# Nanobody replacements at an interface with Cas2

The target was the bacterial CRISPR-associated endoribonuclease Cas2.

Target sequence: MSTRGWYLVAYDVRDDARLRRTAKLLEGYGERVQYSVFRCHLSTREEEKLRWDLTRLLVKEDGWLIVPVCESCIKRLRKRDTRAAWPEDPPGHVII

Starting nanobody, numbered sequentially along the chain: EVQLVESGGGLVQAGGSLRLSCVASGIISSKYGMAWYRQPPGNERDWVATIVSGLTIYADSVKGRFTVSRDNAKNTLYLQMNSLEPEDTATYYCWDGQRQIWGQGTLVTVSS

Backbone model:
């Protein structure tokens, strides 16, 4: 039985249809924290499945990464990304 | 097989700067992102920064002080560290998302 861990999932998808499908896929695994970035609480099996799903969905011109992060790191991020307006807001850095 | 080699660590005074490099010994696709982590003495390895294509993401503790960048032609990942503080003391590791491999680490010591 694998323990659950926290992950950030970041992507840079070059096609609008694939971008929407990627976001929809990730909504099944976790919650958006900023444009093209999700945080997910996953078991080892779930992380492997997500990796497979992204590999099949995305093409060579797209970029993506699943980043394991510590629980304290991920907790600090939740309070900063509750706004409806996403990264096009002028006021500053997107931090994860 | 791909190996990651970090360099550029050393002893620096608080307020100083260092630039770390991570050279990959094989072809690494820009499709998969890379990251920097650090492990302070006696603590767990902690995420610092991520780059995937043009997207960069930073931990709160380094925001505005550290900059990650990538030179795909040289298969090199960089971490520019400015305004260093004693709590930045750690072994810094490069991580490749494609192969989920680590480098050997480079030690950064920040003295007060």

All structures were computer models, and every effect on binding was predicted from them rather than measured.

## L55F

Leu55, in the nanobody's CDR2, only grazed Cas2 Ala10, Tyr11, Ser36 and Val37. With phenylalanine there, the mutant scored below the starting design, which remained the parent sequence. No reliable pose emerged, so the contacts offered no explanation.

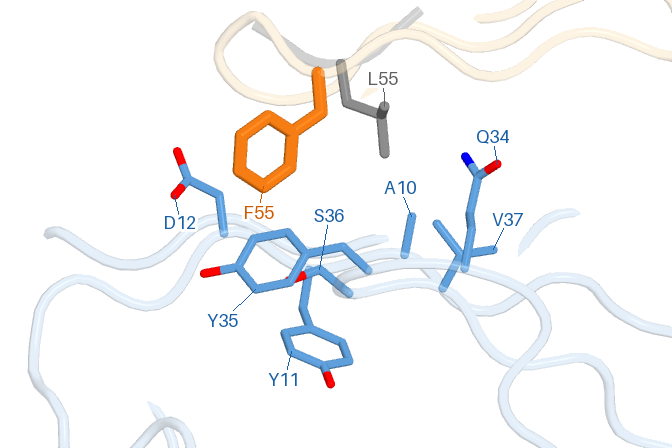
L55F near Cas2 Ala10, Tyr11, Ser36 and Val37, with the old side chain gray, the new one orange and target residues blue. Here and below, any dashes link polar atoms that lie close in one sampled model; the text counts only contacts that most of the models share.

## K31A/V52N

Lys31 in CDR1 lay against Cas2 Asp62 and shared a backbone hydrogen bond with Trp64, while Val52 in CDR2 touched the target's Ala10, Gly63, Trp64 and Leu65. Replacing both was predicted to be severely damaging, and the pair was dropped. The mutant could not be placed with confidence. Polar asparagine may have suited valine's largely nonpolar site poorly, but neither replacement was tested alone here.

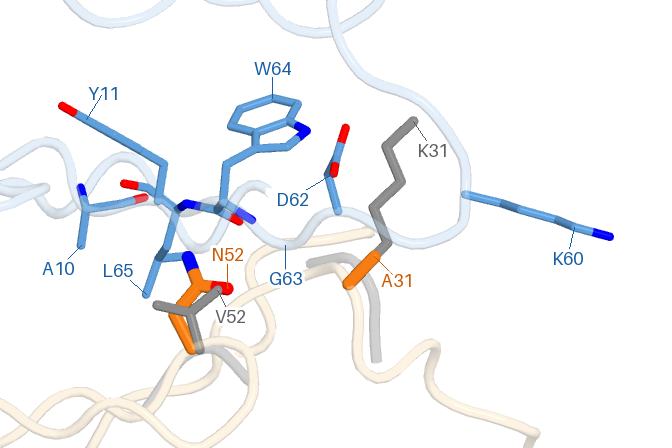
K31A/V52N laid onto the parent's pose, near Cas2 Ala10, Asp62, Trp64 and Leu65.

## K31Y

The binder's Lys31, beside Cas2 Asp62 and Trp64, was changed to tyrosine. This mutant scored above the parent sequence and took its place. Tyr31 kept the backbone bond to Cas2 Trp64, added another hydrogen bond to it, and nestled against Leu58, Val59, Lys60 and Trp64. The broad ring probably helped, as may new hydrogen bonds from binder Ser53 to target Arg14 and from the binder's Gly54 backbone to target Asp12.

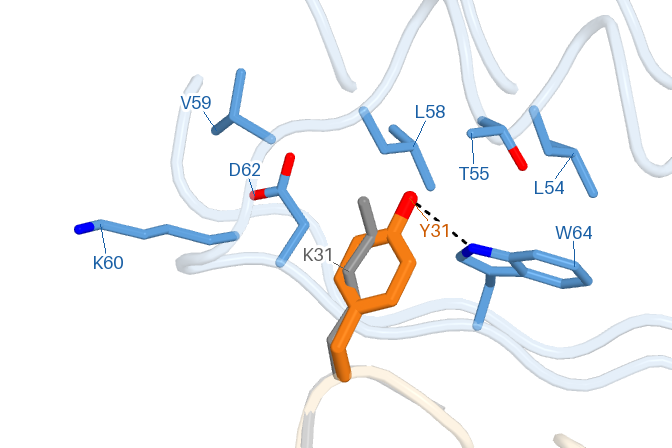
K31Y with Cas2 Leu58, Val59, Lys60, Asp62 and Trp64.

## G33E

Gly33 in CDR1 lightly touched the Cas2 strand at Trp64 and Leu65. Glutamate scored far below glycine and was discarded. The model gave no dependable pose; plausibly, a charged side chain had no room so close to the strand.

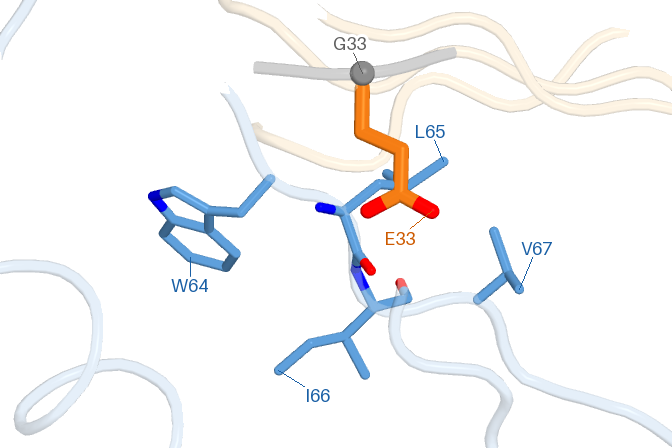
G33E superimposed on the parent's pose, beside Cas2 Trp64 through Val67.

## Q100R

In CDR3, Gln100 hydrogen-bonded to Glu47 and leaned on Arg51, both helical residues of Cas2. Arginine was predicted to be advantageous and was carried forward. It formed a salt bridge with target Glu47, and the binder's Gly97 backbone gained a hydrogen bond to target Arg51. These gains apparently outweighed the repulsion between the two touching arginines.

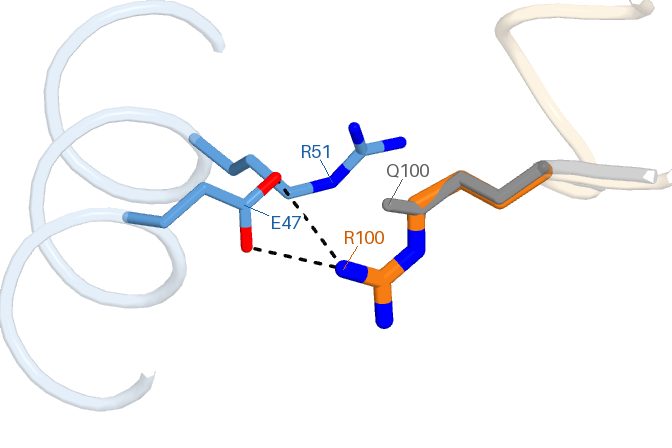
Q100R with Cas2 Glu47 and Arg51.

## S53K

Ser53 in CDR2 made hydrogen bonds to Cas2 Asp12 and Arg14. The lysine mutant scored above the parent sequence and succeeded it. Lys53 lay against target Asp12, Asp62 and Gly63, an acidic neighborhood that likely suited a positive charge, although no salt bridge appeared. Other contacts rearranged, including loss of the backbone bond between binder Gly33 and target Trp64.

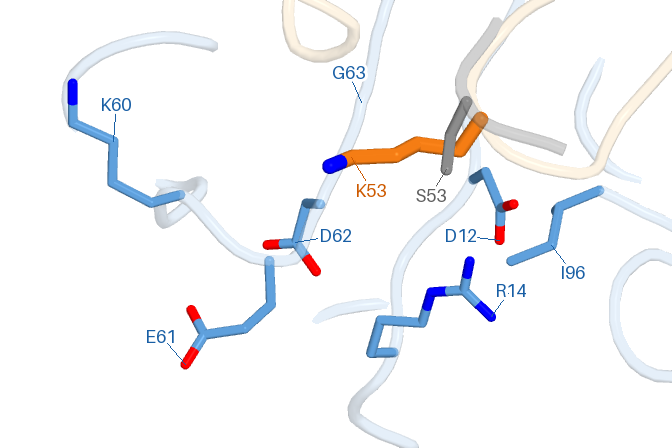
S53K among Cas2 Asp12, Arg14, Asp62 and Gly63.

## Y31A

The binder's Tyr31 now contacted Cas2 Val59, Lys60, Asp62 and Trp64, with hydrogen bonds to the tryptophan. Trimming it to alanine was predicted to be damaging, so tyrosine stayed. Ala31 merely brushed the target, suggesting that a methyl group was too short for this site.

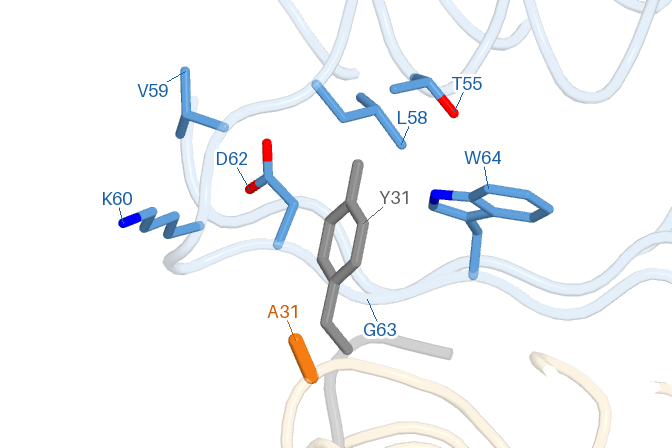
Y31A with Cas2 Val59, Lys60, Asp62 and Trp64.

## T50I/L55F

Two CDR2 residues changed together: Thr50, which rested on Cas2 Leu65, and Leu55, which skimmed Ala10, Tyr11, Asp12 and Ser36 of the target. The double mutant scored above the parent sequence, and both replacements were kept.

Ile50 reached target Leu65 and Val67, a plausible hydrophobic match, and Phe55 covered target Asp12, Ser36 and Val37. Binder Gly33 regained its backbone bond, and binder Asp60 formed a salt bridge with target Arg80. L55F alone had been unfavorable in the starting design, but T50I was never isolated, so the credit belonged to the pair.

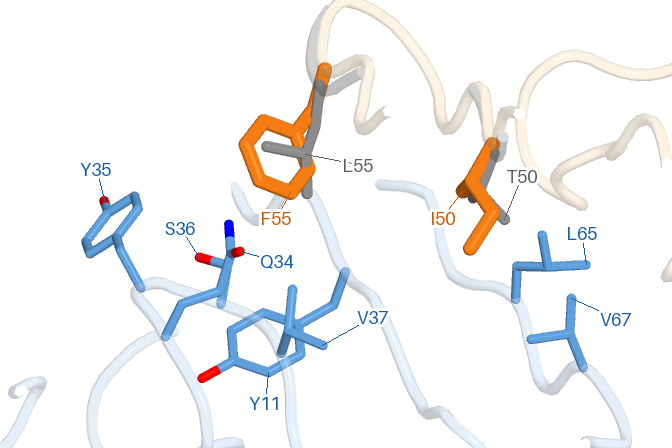
T50I/L55F with Cas2 Ser36, Val37, Leu65 and Val67.

## F55L/R100Q

This mutant reverted binder Phe55, lying on Cas2 Asp12, Ser36 and Val37, and binder Arg100, paired with Cas2 Glu47. It scored about level with the parent sequence, which was retained. Leu55 still touched target Asp12, while Gln100 hydrogen-bonded to target Arg51. That bond and reduced repulsion may have offset the lost salt bridge, or the two replacements may have had opposing effects.

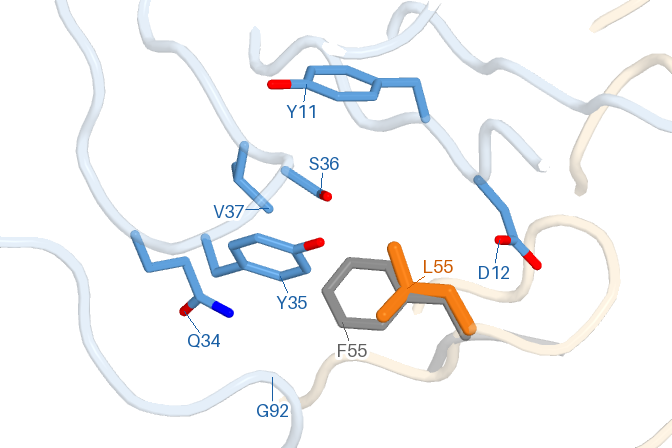
F55L with Cas2 Asp12, Ser36 and Val37.

## Y31K

Tyr31 of the binder spanned Cas2 Leu58, Val59, Lys60, Asp62 and Trp64. Restoring lysine was predicted to be tolerated, with no real change, and the parent sequence kept tyrosine. Lys31 held only the backbone bond to target Trp64. The ring's earlier advantage thus seemed to depend on the surrounding sequence, in a way the contacts did not explain.

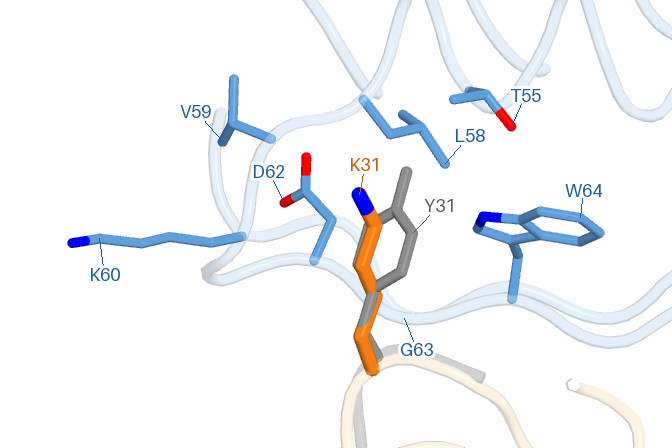
Y31K beside Cas2 Leu58, Val59, Lys60, Asp62 and Trp64.

## K53E

The nanobody's Lys53 touched Cas2 Asp12, Glu61 and Asp62 and hydrogen-bonded to the backbone of Lys60. Reversing its charge gave a mutant that scored below the parent sequence and was set aside. Glu53 gained a salt bridge with target Arg14 but remained against Asp12. A negative charge near so many acidic groups probably cost more than the bridge returned.

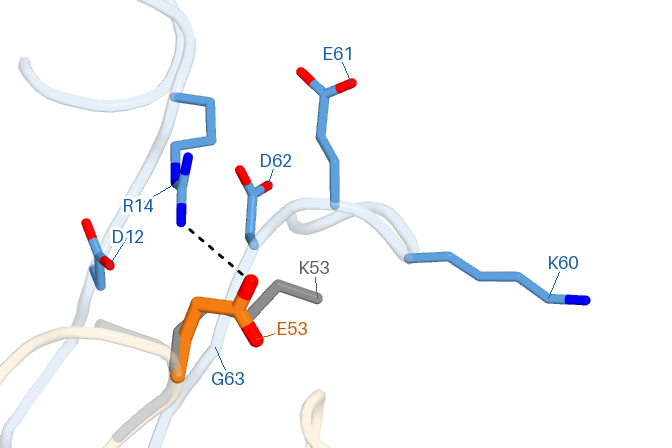
K53E among Cas2 Asp12, Arg14, Glu61 and Asp62.

## G97E

Gly97 in CDR3 used its backbone to hydrogen-bond with Cas2 Arg51. Glutamate here was predicted to be damaging and was not adopted. Yet Glu97 made a salt bridge with target Arg51, touched Trp64, Leu65 and Ile66, and bonded to the Ile66 backbone. These contacts did not account for the result; burying a charge or losing glycine's flexibility may have been costly.

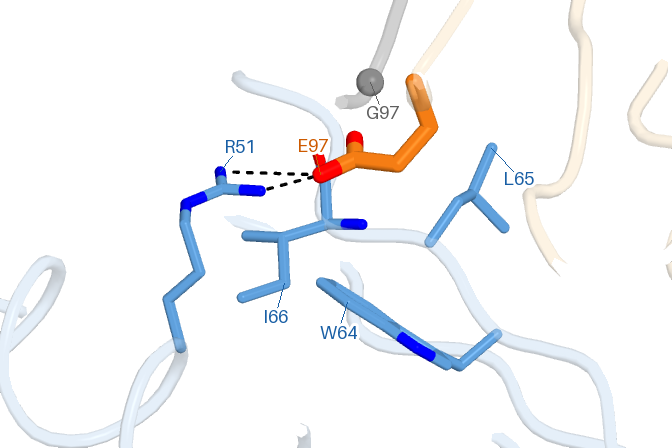
G97E with Cas2 Arg51, Trp64, Leu65 and Ile66.

## R100V

Valine replaced the binder's Arg100, which bridged to Cas2 Glu47 and lay along Arg51. The mutant scored below the parent sequence, so arginine remained. Val100 made no lasting target contact, and CDR1 lost some packing and the Gly33 backbone bond. Unlike arginine or glutamine, valine presumably lacked the reach and polarity to engage these charged residues.

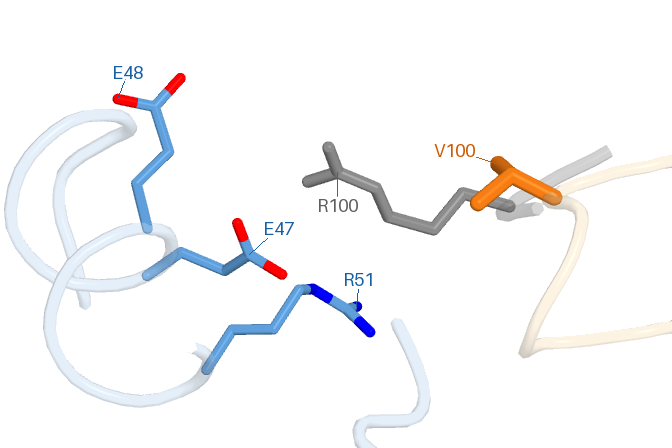
R100V near Cas2 Glu47, Glu48 and Arg51.

## K53A/R100P

Binder Lys53 sat among Cas2 Asp12, Glu61 and Asp62, and binder Arg100 faced Cas2 Glu47 and Arg51. Together, alanine and proline were predicted to be damaging, and neither was kept. Ala53 touched only target Asp12, while Pro100 had no steady partner. Removing positive charges from two acidic sites was a likely cause, though the share of each replacement was unknown.

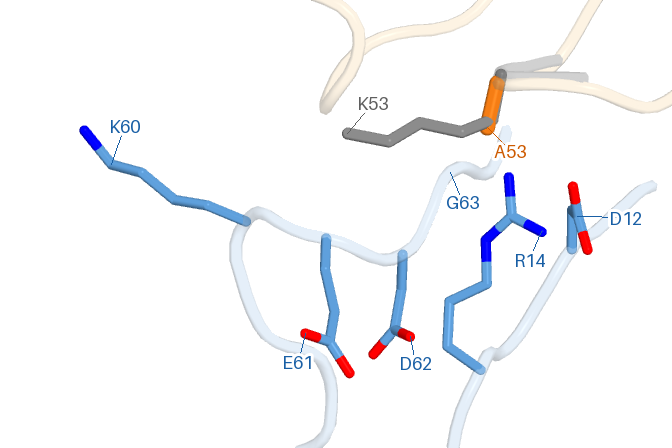
K53A with Cas2 Asp12, Glu61 and Asp62.

## W95Y

Trp95 in CDR3 rested on Cas2 Pro68 and hydrogen-bonded to the backbone of Ile66. Tyrosine was predicted to be advantageous and entered the parent sequence. Tyr95 kept only the Pro68 contact, but the pose shifted. Binder Gly97 and Lys53 gained hydrogen bonds to the backbones of target Ile66 and Glu61, respectively, while binder Tyr31 lost packing. The smaller ring may have let the nanobody settle better against the strand.

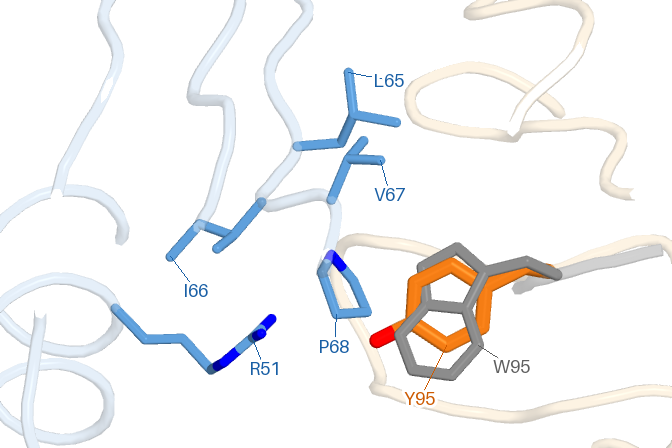
W95Y with Cas2 Arg51, Ile66 and Pro68.

## G33V

The binder's Gly33, in glancing contact with Cas2 Trp64 and Leu65, became valine. This mutant scored far below the parent sequence and was rejected. Val33 pressed on target Leu65, and the pose moved. Since both charged and hydrophobic replacements fared badly, the position probably needed glycine's small size or backbone freedom.

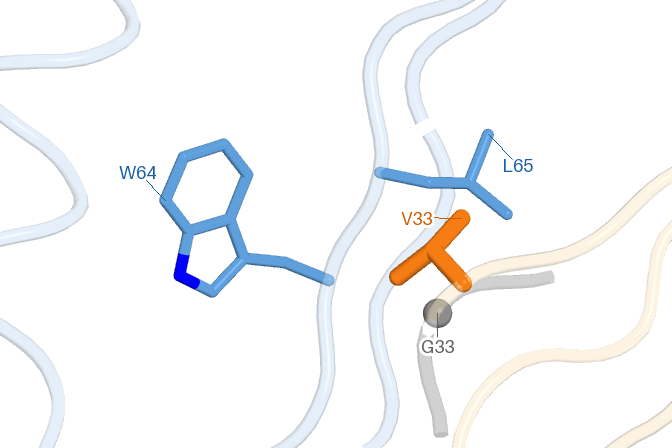
G33V beside Cas2 Trp64 and Leu65.

## K31Y/T50I/S53K/L55F/W95Y/Q100R

The best design carried these six replacements. It scored far above the starting nanobody, and its interface was predicted with confidence.

Final sequence: EVQLVESGGGLVQAGGSLRLSCVASGIISSYYGMAWYRQPPGNERDWVAIIVKGFTIYADSVKGRFTVSRDNAKNTLYLQMNSLEPEDTATYYCYDGQRRIWGQGTLVTVSS

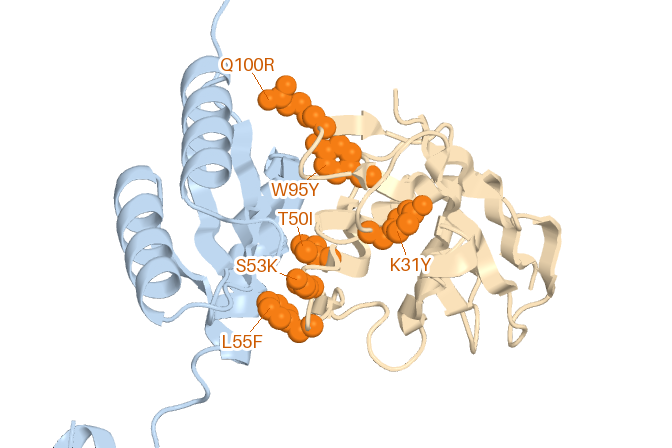
The whole final complex, with Cas2 pale blue, the nanobody pale orange and the replaced side chains as orange spheres.

## What the predictions favored against Cas2

The modelled interface centered on the target's strands. Binder Tyr37, Trp47, Ile50 and Tyr95 covered Cas2 Leu8, Leu65, Val67 and Pro68 with aromatic or aliphatic side chains, and tyrosine was preferred to tryptophan at position 95. Binder Val52 supplied nonpolar packing near target Ala10, while binder Gly54, Gly97 and Gln98 contributed backbone hydrogen bonds.

Around this core, the predictions favored lysine at binder position 53, facing target Asp12 and Glu61, and a long polar residue at 100, facing target Glu47 and Arg51. The benefits of the binder's Tyr31, Phe55 and Arg100 over the starting residues appeared to depend on context.

The predictions argued for keeping the binder's Gly33 above all, and for avoiding glutamate at 53 or 97, alanine at 31 and valine at 100. An added contact, even a salt bridge, did not by itself ensure better predicted binding.